User: The target is a bacterial DinB family protein: MSRPKANEYNSFFQGYITMVTGQSLEEIVNNHNQNILEYWDTIPNEKWSYSYAPNKWTVKQVLQHIIDTERILAYRALCIVRGEKQKLNEFDEKKYADSGDAIFRNINDLISEWKLLRESNNFMFKSFTENDLNKAGVVGSKNLSVKAIIYIVFGHVLHHMNIVNNKYLISSKPYNIL

The starting design is a 74-residue minibinder: NDEIDRAIAELDALAGRATEETAQRFLAAYWRLDAEVARSGSADDERRLERFEERLRRLLRRAFGIEAAGMNFN

A model of the two together, with the target as the first chain:
């Protein structure tokens, strides 16, 4: 498996794909999988309900968003590989976040769900042939290949881990600097 | 931060005419500025970044669709 070319995805996703190192699923998993799973075990308990600004998610909601996004992207990979010809629907993250009850979920349940979901999807991805990886569908008005989806699911998690590190864990109170 | 205010003013002046390339340029600028502001800790700049993000979400929605606008932010 090679890295996806620019015409295999909406250019918006390039930032996620760039964060992922590896030229094969095996390499990507070796480089990133343990980190993206174990990271959430390191979050201090008091941060799970913390939001750094009034309209921003809590860490719990961020992880719920990651899980929701993973389910949708994995579903698209399945549909494309199985020959689905219909356009695939876009995902409205605000509607999902507004309708979810993530704030009431048990933290250990959420972490366990994430780990199980990713392991399940890694088995599905491992089953794809080279021909499957090169298949593509349409989401909204844009092409999206199965290979690009695999890179995006890893990169999207890494992206949000960066946000959590920079905005939730390092500082909760900005101060003036001359 | 003057750069944040200039980005907001430029986004407002676009009036919805942005290309994908322009939207990506503002997205890259946003994350660079976000990192700088996180290190500096300026409360005023955090509020400016929130206004920048609000405008940027609308631009990304027009340029790339609702999903792309929503996946990137928290």
């Amino acid at each position: 498996m090679s890295r996806p070319k620019a015409n295999e995805y909406n250019s918006f996703f390039q930032g996620y794909i760039t964060m992922v190192t590896g030229q094969s699923l095996e390499e990507i998993v070796n480089n990133h999988n343990q980190n993206i799973l174990e990271y959430w075990d390191t979050i201090p308990n008091e941060k799970w309900s913390y939001s750094y600004a009034p309209n921003k998610w809590t860490v719990k909601q961020v992880l719920q968003h990651i899980i929701d996004t993973e389910r949708i992207l994995a579903y698209r990979a399945l549909c494309i590989v199985r020959g689905e010809k219909q356009k695939l629907n876009e995902f409205d993250e605000k509607k999902y976040a507004d309708s979810g009850d993530a704030i009431f979920r048990n933290i250990n349940d959420l972490i366990s769900e994430w780990k199980l979901l990713r392991e399940s999807n890694n088995f599905m991805f491992k089953s794809f042939t080279e021909n499957d990886l090169n298949k593509a569908g349409v989401v909204g008005s844009k092409n999206l290949s199965v290979k690009a989806i695999i890179y995006i699911v890893f990169g999207h998690v890494l992206h949000h881990m960066n946000i959590v590190n920079n905005k939730y864990l390092i500082s909760s109170k900005p101060y003036n600097i001359l | 931060n003057d750069e944040i205010d200039r980005a907001i003013a430029e986004l407002d002046a676009l009036a919805g005419r942005a290309t994908e390339e322009t939207a990506q340029r503002f997205l890259a600028a946003y994350w660079r500025l976000d990192a700088e502001v996180a290190r500096s800790g300026s409360a005023d700049d955090e509020r400016r970044l929130e206004r920048f993000e609000e405008r940027l979400r609308r631009l990304l929605r027009r340029a790339f669709g609702i999903e792309a606008a929503g996946m990137n932010f928290n």

Where do they meet?

Expert: The binder's second and third helices and its C-terminal loop lie against a site combining aromatic target residues (F12, Y16, Y52, W57, F91), histidines (H156, H159, H160) and charged groups (K56, R76, E93, K142, K167). All structures and outcomes here come from computer prediction, with nothing measured in a lab.

User: Each round mutates the reference, the best binder so far. What does E46F do in helix 3?

Expert: It is predicted to be harmful. The binder's E46 forms a salt bridge with target K167, whereas phenylalanine only grazes that lysine. The ring apparently offers too little to replace the charge pair.

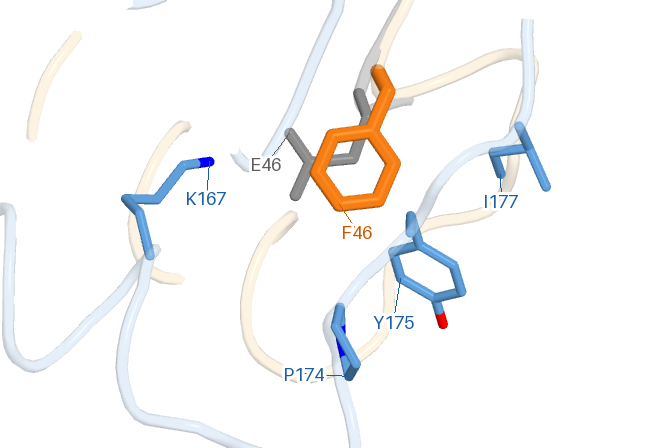
E46F near target K167, P174, Y175 and I177, with the old side chain gray, the new one orange and target residues blue. Only one of the repeated predictions is pictured each time, with dashes for its possible hydrogen bonds; the discussion ignores those that don't recur across predictions.

User: And G70K, in the C-terminal loop?

Expert: The modelled interaction gets weaker. Glycine barely meets target H65 and E93, and lysine adds a salt bridge to target D98. However, binder R57 loses its bridge to target E93, and binder F64 its backbone hydrogen bond to target N10. A long side chain may disturb how the loop sits.

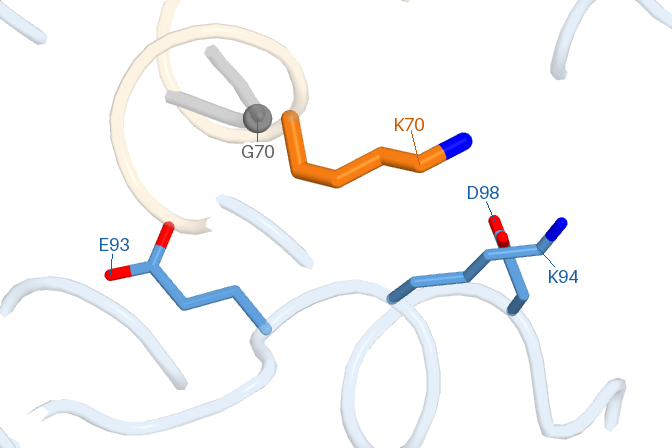
G70K with target E93, K94 and D98.

User: How does E50Q fare in helix 3?

Expert: It is a predicted gain and becomes the reference. E50 has no lasting contact with the target, while glutamine hydrogen-bonds to the backbone of target P54 and rests against target K56. Its amide can donate a hydrogen bond to a backbone carbonyl, which a carboxylate cannot, and that plausibly explains the gain. Binder E46 also picks up packing on target Y52.

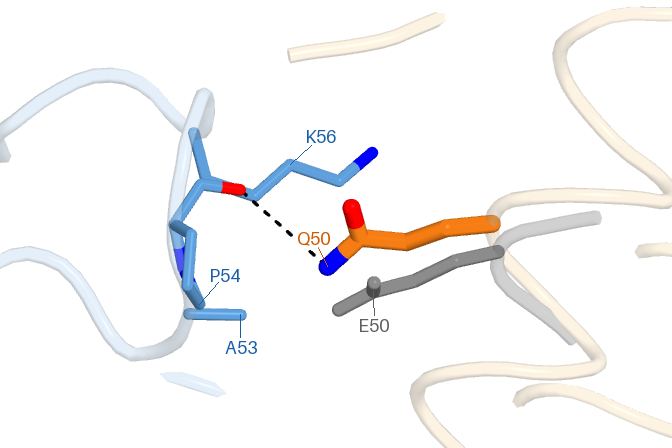
E50Q with target A53, P54 and K56.

User: What about A38T in helix 2?

Expert: It underperforms in silico. Alanine lies against target K167, and threonine keeps that contact and adds a hydrogen bond to it. But the binder's loop loses backbone hydrogen bonds to target E90 and H65, and packing on target T69. The branched side chain may shift the binder at a cost elsewhere.

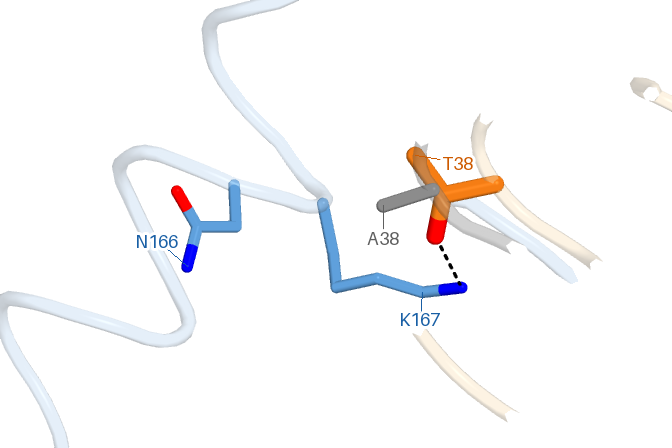
A38T with target N166 and K167.

User: And Q24N, in the same helix?

Expert: This is computed to be favorable, so the reference now carries E50Q+Q24N. Glutamine hydrogen-bonds to the backbone of target S11, and the shorter asparagine also bonds to that serine, perhaps with a better fit. The contacts leave the gain unexplained, since binder Q50 comes off target K56 and backbone hydrogen bonds to target N10 and Y16 disappear.

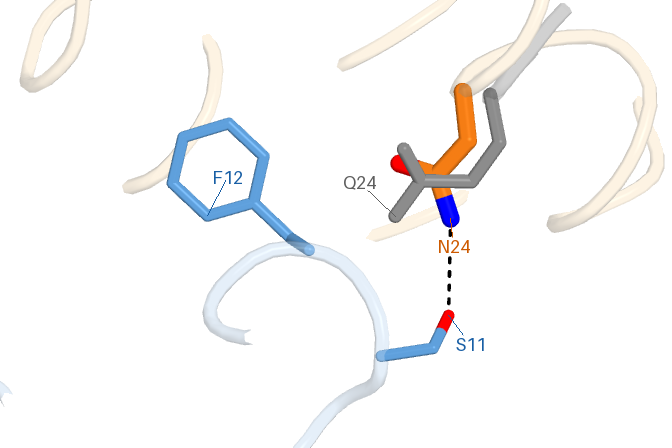
Q24N with target S11 and F12.

User: What happens with E20R, one turn earlier?

Expert: The predicted loss is large. Binder E20 hydrogen-bonds to target S11 and forms a salt bridge with target K142. Arginine finds a hydrogen bond to target S141 instead, but puts a positive charge beside K142, probably turning attraction into repulsion.

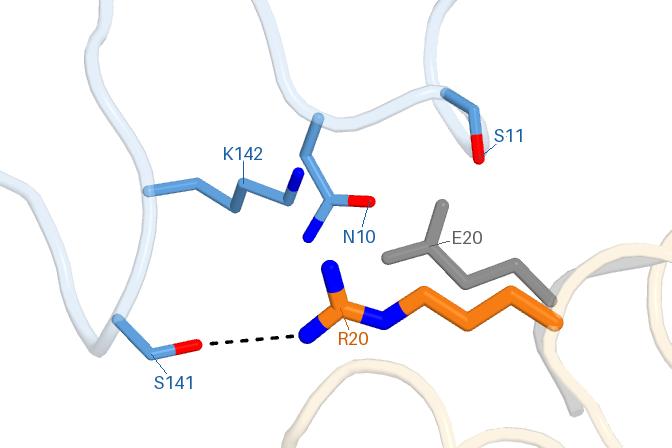
E20R with target N10, S11, S141 and K142.

User: How about Y30W in helix 2?

Expert: The modelled interaction gets much weaker. Tyrosine only brushes target K56, while tryptophan packs against target H159. Its binder neighbors rearrange: W31 leaves target I163 for G15 and Y16, D34 stops packing on target K167, and E20 loses its bond to target S11. The larger ring seems to displace useful contacts.

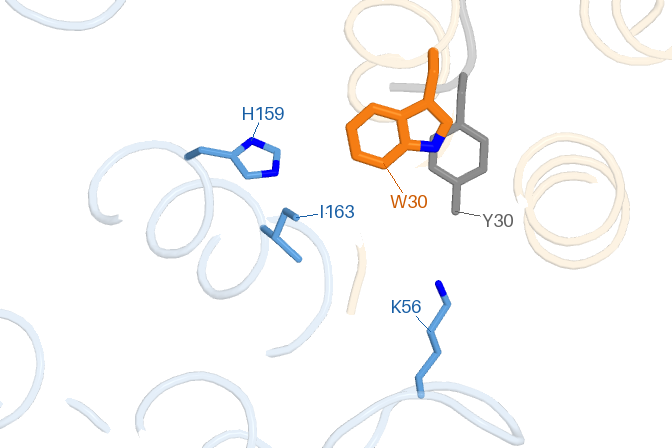
Y30W with target K56, H159 and I163.

User: What does A38I do?

Expert: It is computed to be unfavorable. In the current reference, alanine makes only glancing contact with target N166, K167 and I170. Isoleucine packs on the first two, but binder E46 loses target Y52, and binder R57 ends up near the like charge of target K56. As with threonine, added bulk may nudge the binder out of position.

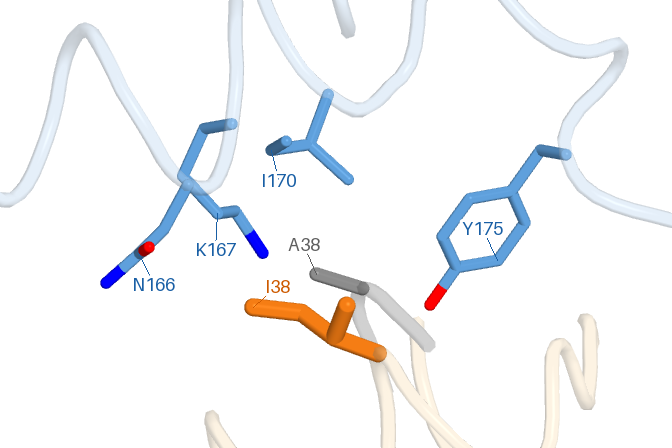
A38I with target N166, K167, I170 and Y175.

User: And E20S?

Expert: It is predicted to be very harmful. Serine preserves the hydrogen bond to target S11 but gives up the salt bridge to target K142. Since both serine and arginine fare badly, the negative charge itself appears to matter, beyond simply avoiding repulsion.

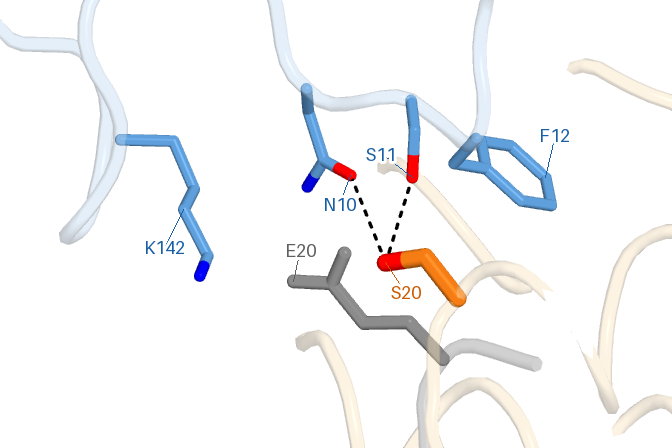
E20S with target N10, S11, F12 and K142.

User: What comes of A38D?

Expert: It underperforms by a wide margin in silico. Aspartate turns alanine's light touch into packing and a salt bridge with target K167. Meanwhile, binder E46 loses both its own bridge to that lysine and its packing on target Y52. The acids may compete for one partner, and all three larger residues tried here fall short of alanine.

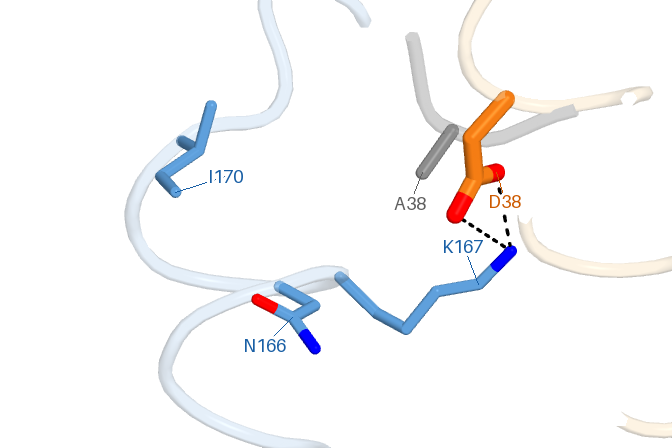
A38D with target N166, K167 and I170.

User: What about R39W, next along helix 2?

Expert: That is a large predicted loss. Arginine has no stable target contact, and tryptophan reaches target Y175 and I177. No contact is lost elsewhere, so the interface contacts do not account for the result.

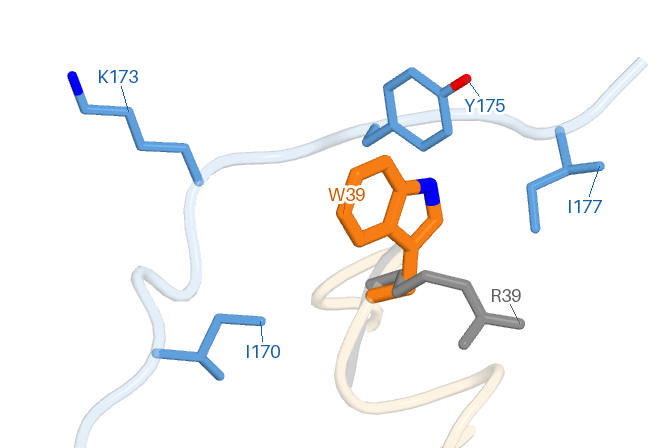
R39W with target I170, K173, Y175 and I177.

User: How does E46M compare?

Expert: The modelled interaction weakens. Binder E46 now packs on target Y52 and A53 as well as pairing with K167. Methionine retains only the Y52 contact, suggesting that hydrophobic packing alone cannot stand in for the acid.

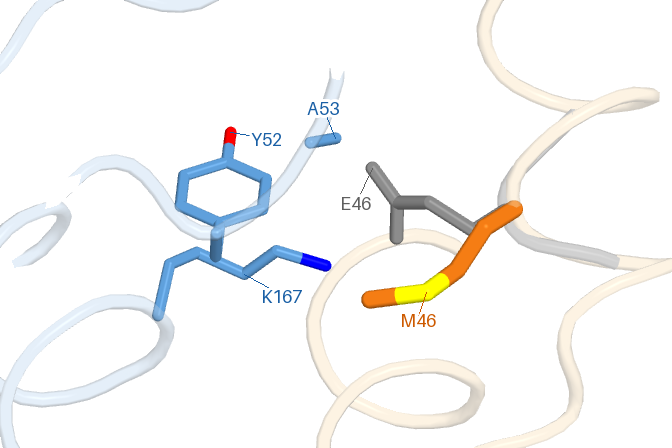
E46M with target Y52, A53 and K167.

User: And N72L, in the loop?

Expert: It is computed to be unfavorable. Asparagine packs on target F12 and H159 and hydrogen-bonds to target Y16. Leucine packs on F12 and Y16 and keeps the backbone bond to H159, but its side chain cannot hydrogen-bond. Binder L27 and L60 also slip off target F12. This aromatic pocket seems to suit a small polar residue.

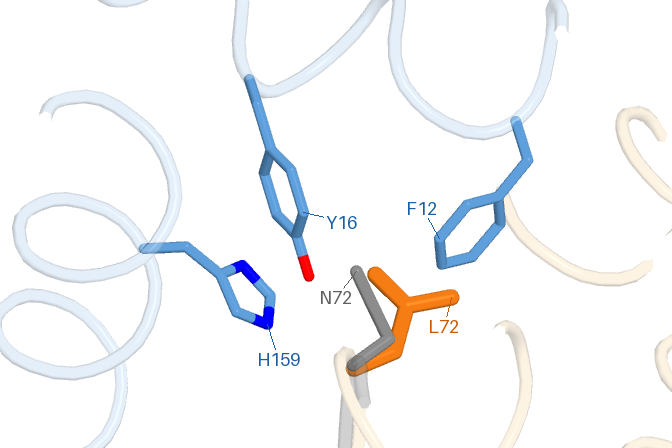
N72L with target F12, Y16 and H159.

User: What is the effect of E46R?

Expert: It is predicted to be strongly harmful. Glutamate's contacts with target Y52, A53 and K167 all vanish, and arginine settles on no replacement. Charge reversal costs more than either neutral substitution, consistent with the lysine favoring an acidic partner here.

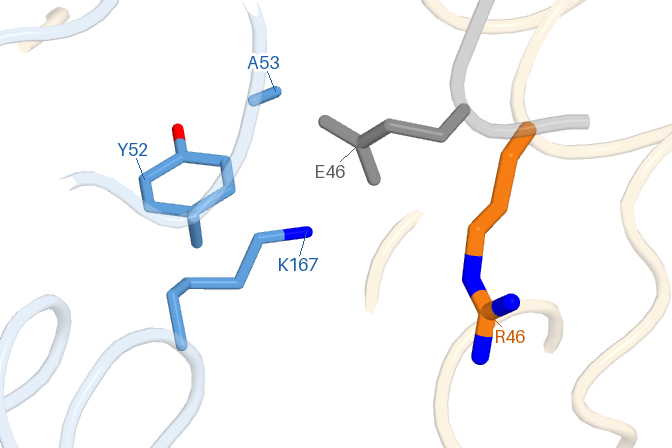
E46R with target Y52, A53 and K167.

User: How does W31M do in helix 2?

Expert: It underperforms in silico. Tryptophan spans target H159 and I163, whereas methionine reaches only H159, and binder L60 loses contact with target F12. A broad ring probably covers this patch better than a slim, flexible chain.

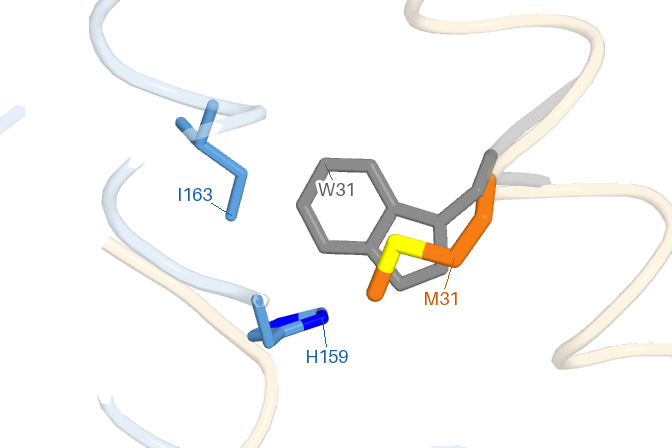
W31M with target H159 and I163.

User: And E53Q in helix 3?

Expert: The predicted loss is large. Binder E53 forms a salt bridge with target K56, and with glutamine the binder can no longer be placed reliably, so its new contacts are unknown. Because the shape hardly changes, the missing charge is the likely cause. The same swap helps at position 50, where the acid has no steady partner.

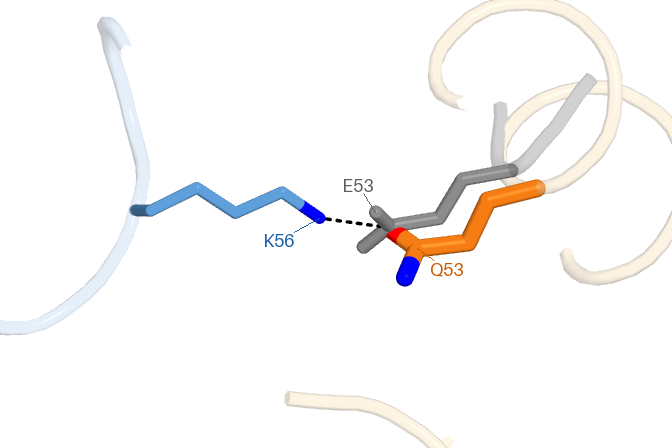
E53Q with target K56.

User: What about I66Y, in the loop?

Expert: It is predicted to be harmless but no real advance, so the reference keeps isoleucine. I66 packs on target E90 and D92 and bonds to E90 through its own backbone. Tyrosine packs on both, adds target F91 and hydrogen-bonds to the backbone of E90, while binder L60 loses target F12. The changes may roughly cancel.

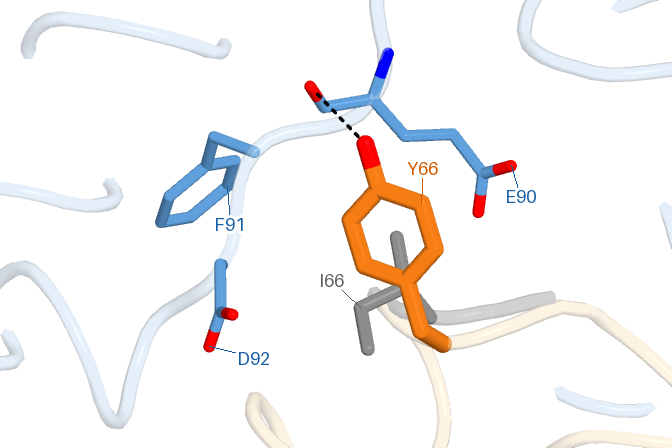
I66Y with target E90, F91 and D92.

User: And N74Q, at the C-terminus?

Expert: The modelled interaction gets weaker. Asparagine hydrogen-bonds to target Y52 and Y168, pairs backbone to backbone with target W57, and packs on W57 and I163. Glutamine keeps the packing and the Y168 bond and reaches target V62 and H160, but loses the bonds to Y52 and W57. One extra methylene seems to pull the terminus out of register.

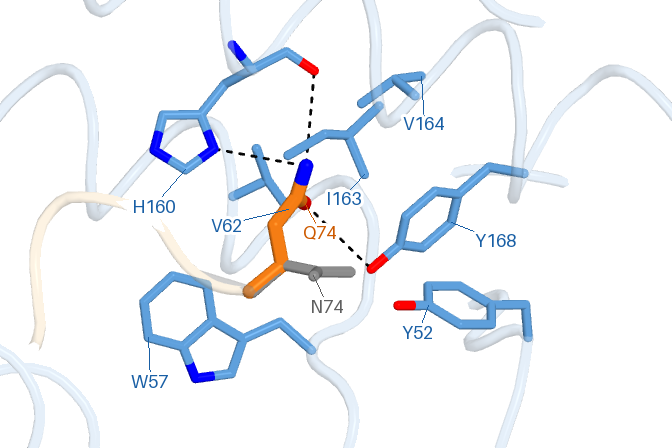
N74Q with target Y52, W57, V62, H160, I163, V164 and Y168.

User: Which design is best overall?

Expert: E50Q+Q24N, which far outperforms the start in silico and has a confidently predicted interface: NDEIDRAIAELDALAGRATEETANRFLAAYWRLDAEVARSGSADDERRLQRFEERLRRLLRRAFGIEAAGMNFN

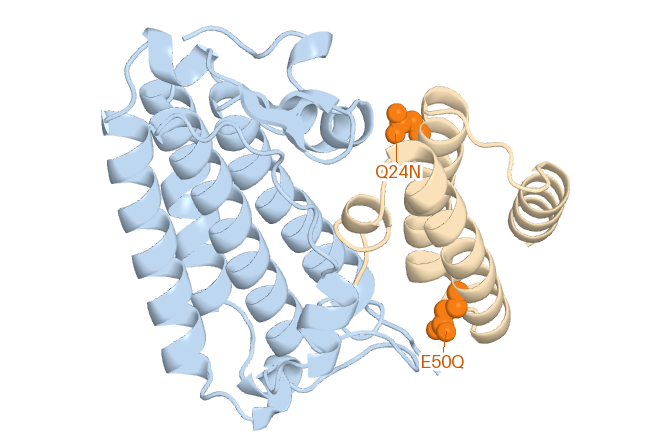
The final complex, with the target pale blue, the binder pale orange and the side chains that differ from the start as orange spheres.

User: So what does this target want from a binder?

Expert: The predictions favor acids at binder positions 20, 46 and 53, facing target K142, K167 and K56. They favor amides of the appropriate length: asparagine at 24 for target S11, glutamine at 50 for the P54 backbone, asparagine at 72 for Y16, and asparagine at 74 for Y52, W57 and Y168. Binder 31 prefers a broad aromatic over target H159 and I163, while 66 accepts isoleucine or tyrosine.

Other modelled contacts go untested by mutation. Binder L27, L60, F64 and A68 surround target F12, binder D34 and E67 pair with target K167 and R76, and binder M71 lies against target F13, Y16 and H156.

The predictions argue against neutralizing or reversing the three tested, paired acids, enlarging binder A38 or G70, and placing tryptophan at 30 or 39. A new contact often comes at the expense of existing ones, so each mutation is best judged across the whole interface.